The target was a YraN family protein from a Thermotogota bacterium.

Target sequence: MAARFLQSKGYRIIARNLSTRFGELDIVAKKALTLIFVEVKGGSSPRIRPRSRLDFRKLKKMRRVAEWFLKTYGERYESIRFDLVEVYKDEIVHVKDIHP

Starting minibinder: SEKEKKELKKMIKRLLKSAKKQLKSKKRIKKIEAVFKKAKSMIKNGEKLDDVYDHANKMIPLFAEYVRLELREKKKKKKNQ

This is the structural model for those sequences.
Amino acid sequence: MAARFLQSKGYRIIARNLSTRFGELDIVAKKALTLIFVEVKGGSSPRIRPRSRLDFRKLKKMRRVAEWFLKTYGERYESIRFDLVEVYKDEIVHVKDIHP
Amino acid sequence: SEKEKKELKKMIKRLLKSAKKQLKSKKRIKKIEAVFKKAKSMIKNGEKLDDVYDHANKMIPLFAEYVRLELREKKKKKKNQ
């Protein structure tokens, strides 16, 4: 649902459900030369847990996972971004550039 | 540390900039900006960095709620046309 929404907005999905010893990322997407690391909130999949709030430890884990991913990522990019996608029954809310 | 404080200031400023780009309502942007200003004040006052992060992170759910509200308002306007 979130991945199809992003695709409809012109993002290409690079990876889903990335799990590492440093933490997890729900979606890695790309639009133009920007890589977007996405947290999805509101999913009901057994392998996707509801997330309440971002905190300092969560943000550090997301960045570490992104850095780990980038070590093996071979396509050209110029920037990275961290986004939130909230999934509701009737709507999807995309909040861009949320990393404090 | 001073390095961590400087980085946090940069991050919350970036988040406010994103909110200004994505939201249309000046009133809603001002509400997010109030959280930003409080977080900066907490840093200046020497409050614990974890407490500053916890406060600043309130910008995220607020931003998300306002994006949701503006999406709903756009749908209402489209229906009434």
């Amino acid at each position: 649902m979130a991945a199809r929404f992003l695709q409809s907005k012109g993002y290409r999905i690079i990876a889903r459900n990335l799990s590492t010893r440093f933490g997890e990322l729900d979606i890695v997407a790309k639009k133009a030369l920007t890589l977007i690391f996405v947290e999805v909130k509101g999913g009901s999949s057994p392998r996707i847990r509801p997330r309440s709030r971002l905190d300092f430890r969560k943000l550090k884990k997301m960045r570490r996972v992104a850095e780990w991913f980038l070590k093996t990522y071979g396509e050209r990019y110029e920037s990275i971004r961290f986004d939130l996608v909230e999934v509701y029954k009737d709507e999807i809310v995309h909040v861009k550039d949320i990393h404090p | 540390s001073e390095k961590e404080k400087k980085e946090l200031k940069k991050m919350i400023k970036r988040l406010l900039k994103s909110a200004k780009k994505q939201l249309k309502s000046k009133k809603r942007i001002k509400k997010i900006e109030a959280v930003f200003k409080k977080a900066k004040s907490m840093i200046k006052n020497g409050e614990k960095l974890d407490d500053v992060y916890d406060h600043a992170n309130k910008m995220i759910p607020l931003f998300a709620e306002y994006v949701r509200l503006e999406l709903r308002e756009k749908k209402k306007k489209k229906k009434n046309q």

However plausible they look, the structures and binding effects described here were all computed, not measured.

The first trial, K75R in the binder's helix 3, ranked about level with the starting design, which remained the current lead. The lysine had only grazed target D90 and E91. Arginine formed a salt bridge with E91, but binder R68 and R72 already paired with that residue, so another partner may have added little.

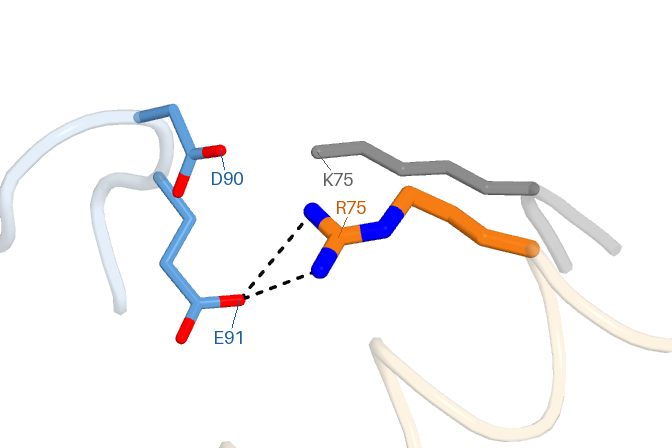
K75R beside target D90 and E91, with the old side chain in gray, the new one in orange and target residues in blue. Throughout, dashed lines are the polar contacts of just the one model drawn; a bond that most other predictions lack is treated as absent in the text.

N80S, near the end of helix 3, left the ranking essentially unchanged and was not kept. Neither side chain made lasting contact with the target.

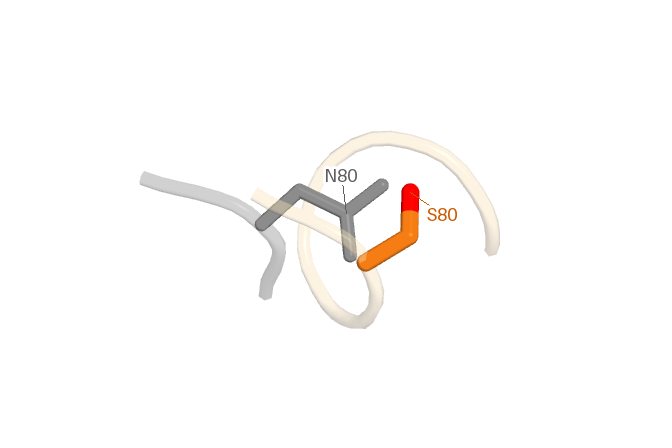
N80S, with no target residue near enough to draw.

A64E in helix 3 scored about the same as the current lead and was set aside. Where alanine had scarcely reached the target, glutamate packed against its L84 and formed a salt bridge with its K41. The new charge also lay near target E86, and that repulsion may have offset any benefit. Binder R68 switched its salt bridge from target E91 to E86.

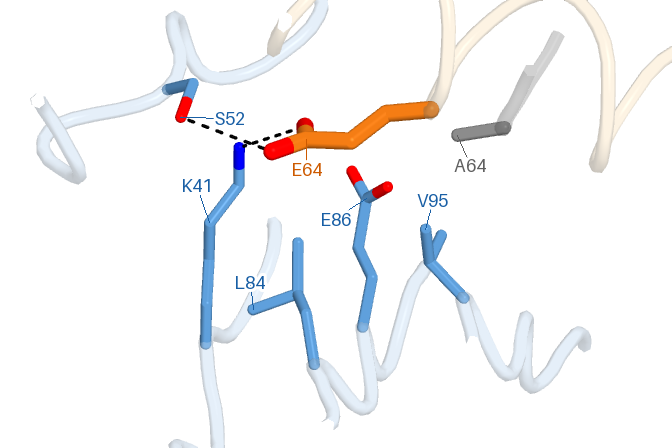
A64E among target K41, S52, L84, E86 and V95.

Together, M11L in helix 1 and R72K in helix 3 made no clear predicted difference, and neither was retained. Leucine kept methionine's contact with target P100 and added H99, while lysine lost arginine's salt bridge to target E91. The binder also shifted on the target, and the separate effects could not be told apart.

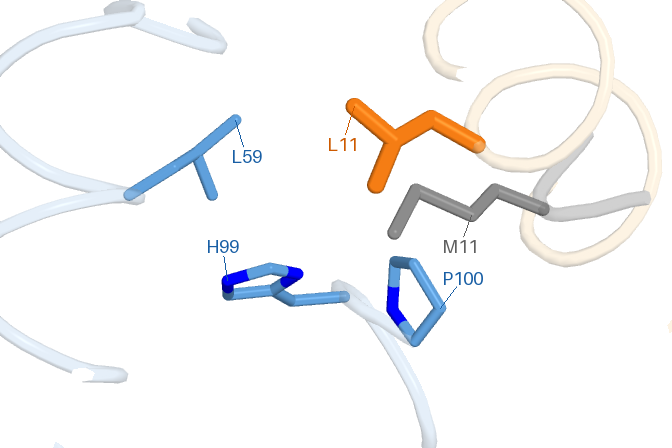
M11L with target L59, H99 and P100.

With L15F in helix 1, the binder was predicted to bind far more tightly and became the current lead. Leucine had rested against target I98, whereas phenylalanine reached both I98 and F56. The larger ring probably covered this hydrophobic surface more fully, outweighing the loss of binder Q22's hydrogen bond to the target backbone at H94.

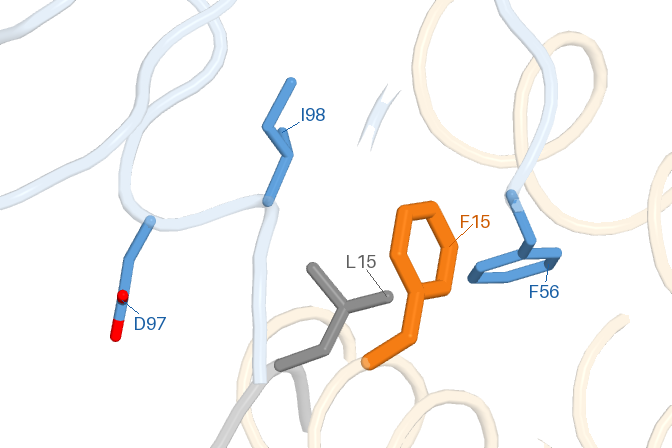
L15F with target F56, D97 and I98.

Q22W in helix 1 brought a large predicted loss and was rejected. Glutamine had packed against target K96 and hydrogen-bonded to its backbone; tryptophan lay against V95 instead. Neither this nor new packing elsewhere appeared to make up for a polar link to the target's strand.

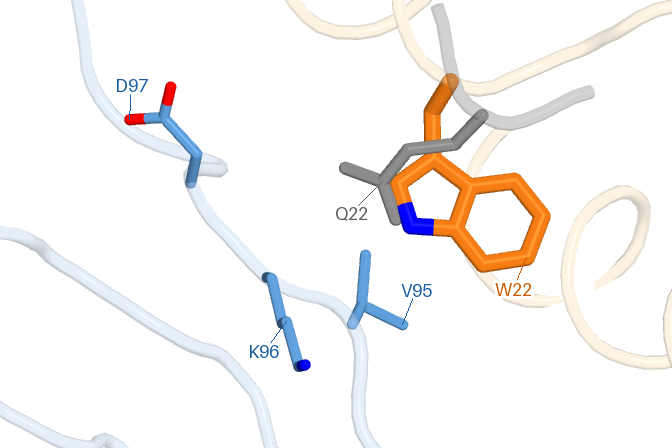
Q22W beside target V95, K96 and D97.

A trial combining R14H in helix 1 with F63M in helix 3 ranked higher, and both mutations entered the current lead. Arginine had touched target P100 but sat near the like charge of target R63. Histidine hydrogen-bonded to the side chain and backbone of target D97 and packed against D97, H99 and P100. Methionine kept phenylalanine's contact with target V95 but lost I98, and binder Q22 regained its bond to the H94 backbone. Histidine's bonds and reduced repulsion offered a plausible explanation, although neither mutation was tested alone.

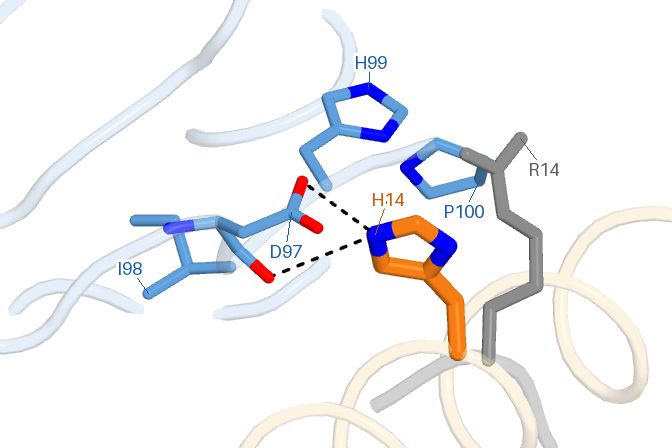
R14H with target D97, I98, H99 and P100.

N57I in helix 3 scored far below the current lead and was dropped. Asparagine had packed against target D55 and hydrogen-bonded to the backbone of target F56. Isoleucine touched D55, F56 and L59 but could not supply that bond, and binder I12 lost contact with F56. The backbone bond seemed to matter more than added hydrophobic surface.

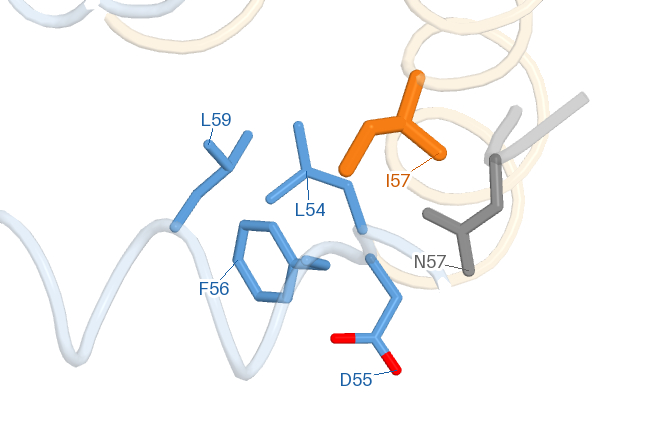
N57I among target L54, D55, F56 and L59.

The helix 3 pair A56S and M63D ranked far lower and was discarded. Alanine had packed against target F56 and methionine against target V95, but the variant could not be placed reliably, leaving its contacts unknown. Polar or charged groups probably suited these hydrophobic sites poorly, though either mutation or both could have been responsible.

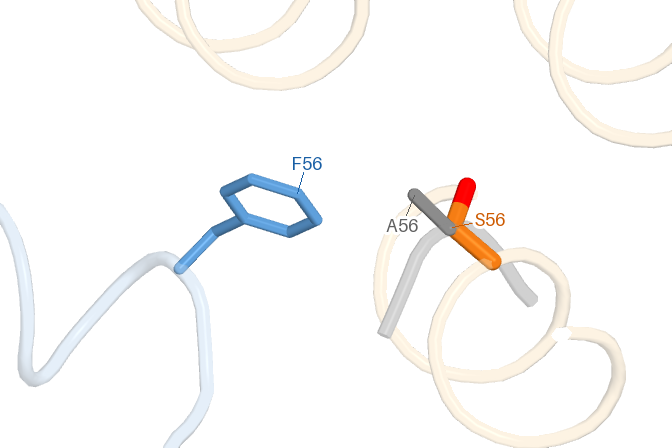
A56S near target F56, with the variant overlaid on the earlier design's pose.

K6A in helix 1 produced neither a clear predicted gain nor a loss, so the current lead stood. The position had no stable target contact before or after.

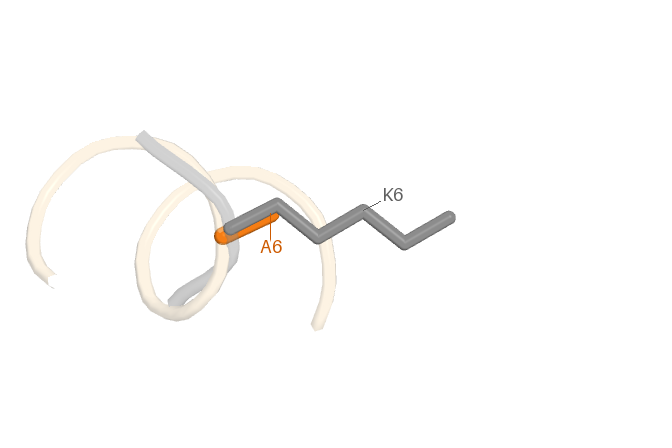
K6A, with no target residue within drawing range.

The charge reversal K3E in helix 1 scored on a par with the current lead and was not adopted. Neither lysine nor glutamate engaged the target steadily.

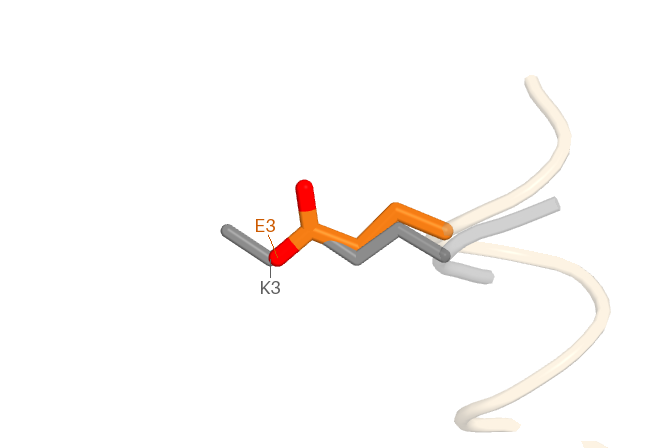
K3E, with no target residue close enough to show.

A56N in helix 3 was predicted to bind much more weakly and was rejected. Asparagine still touched target F56, as alanine had, but binder I12 lost its contact with F56 and binder R68 its packing against target Y88. A larger, polar side chain may have disturbed the close fit around the F56 ring.

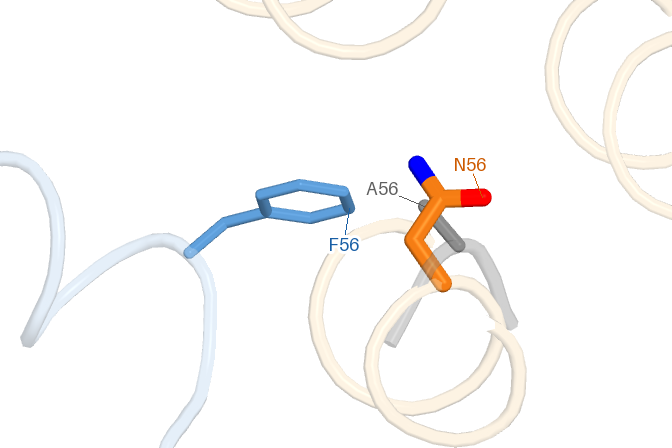
A56N beside target F56.

Pairing K37N in helix 2 with Y53E in helix 3 hardly moved the ranking, and neither was carried forward. Position 37 had no lasting target contact in either form. Tyrosine had packed against target F56 and R57, while glutamate formed a salt bridge with R57, possibly an even trade of packing for charge pairing.

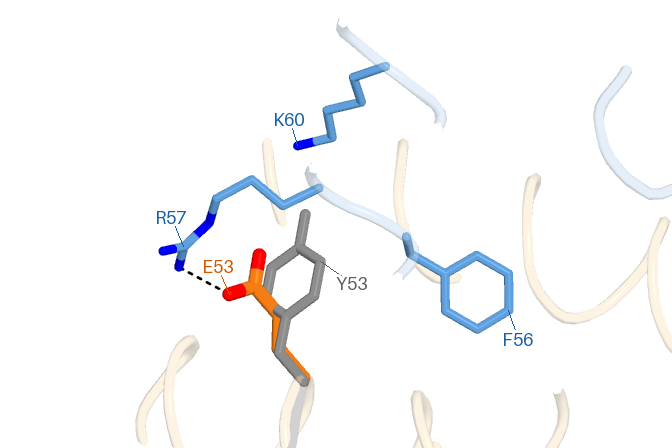
Y53E with target F56, R57 and K60.

V67S and R72P, both in helix 3, together gave a large predicted loss and were dropped. Valine had packed against target V93, which serine only brushed. Proline gave up arginine's packing and salt bridge with target E91, and binder R68 lost its bridge to E91 too. Proline may also have distorted the helix, but the trial did not separate the two mutations.

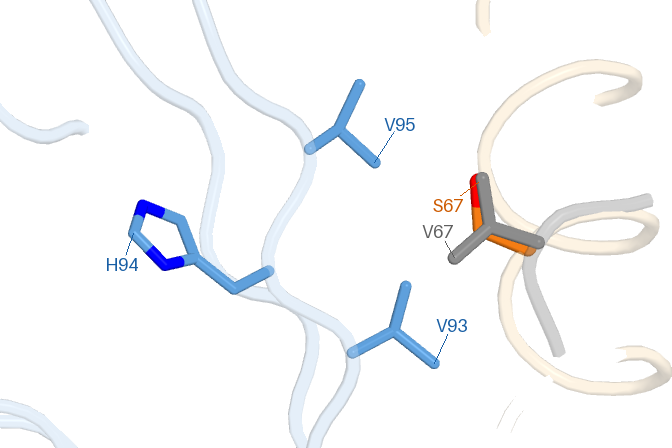
V67S near target V93, H94 and V95.

S18N in helix 1 ranked lower than the current lead and was not kept. Both side chains packed against target D97, but only serine hydrogen-bonded to its backbone. The short hydroxyl group probably matched that spacing better than the longer amide.

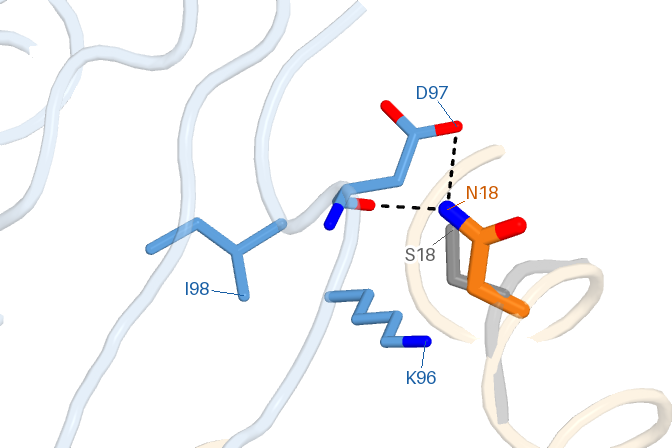
S18N with target K96, D97 and I98.

M11E in helix 1 scored above the current lead and replaced it. Methionine had packed against target F56, K60 and H99. Glutamate still touched F56 and H99, also reached P100, and formed a salt bridge with K60. The predicted gain likely came from adding a complementary charge while preserving much of the packing.

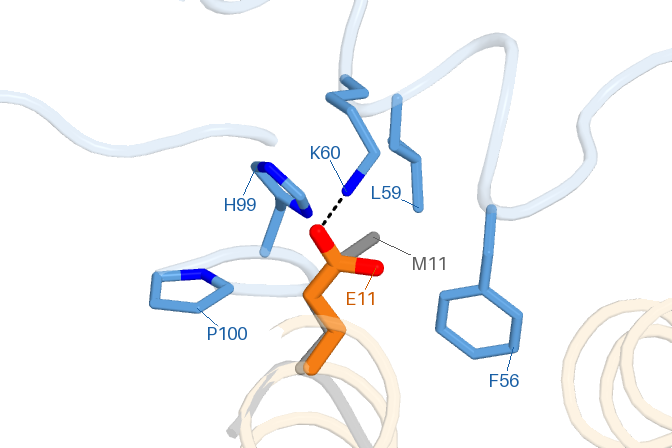
M11E among target F56, L59, K60, H99 and P100.

M59Y in helix 3 was predicted to bind far more weakly and was discarded. Methionine had only skimmed target F56. Tyrosine hydrogen-bonded to the backbone of target D97, but the binder shifted: its L8 and E11 lost contact with F56, and E11 lost its salt bridge to target K60. The bulky ring seemed to gain its bond at the expense of the surrounding interface.

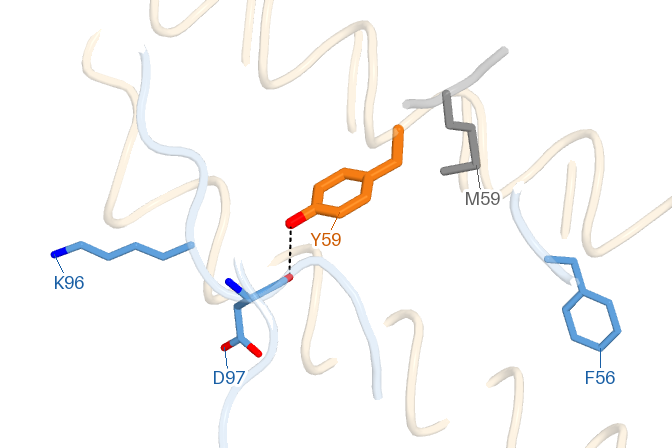
M59Y with target F56, K96 and D97.

The best design overall carried M11E, R14H, L15F and F63M. It ranked far higher than the starting design, and its interface was predicted with confidence.

Final sequence: SEKEKKELKKEIKHFLKSAKKQLKSKKRIKKIEAVFKKAKSMIKNGEKLDDVYDHANKMIPLMAEYVRLELREKKKKKKNQ

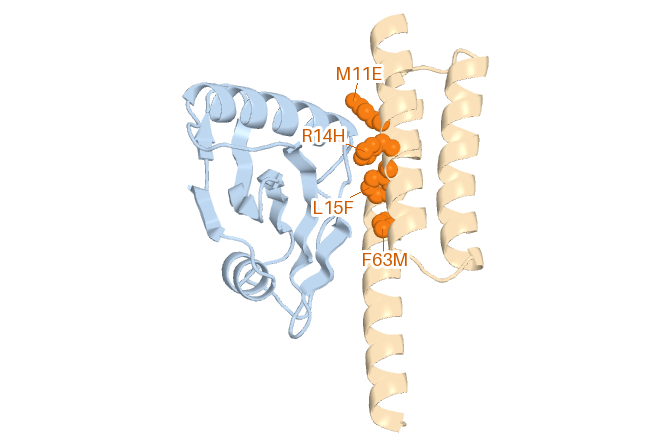
The final complex, with the target in pale blue, the binder in pale orange and side chains that differ from the start as orange spheres.

Against this target, the predictions favored close hydrophobic packing around its F56. An aromatic ring at binder position 15 spanned target F56 and I98, supported by binder L8, I12, I60 and a small alanine at 56. Farther along helix 3, nonpolar side chains at 63 and 67 covered target V95 and V93.

They also favored polar side chains that reached the target backbone: binder H14 and S18 at D97, Q22 at H94 and K96, and N57 at F56. Complementary charges completed the modelled interface, with binder E7 and E11 meeting target K60, D50 meeting R57, and R68 and R72 meeting E91.

The predictions argued against trading backbone hydrogen bonds for bulk at binder positions 18, 22 and 57, and against a larger polar residue at 56 or tyrosine at 59. Aspartate at 63, serine at 56 or 67 and proline at 72 also looked unfavorable, though each was tested only in a pair. Mutations away from the interface, at 3, 6 and 80, made little predicted difference.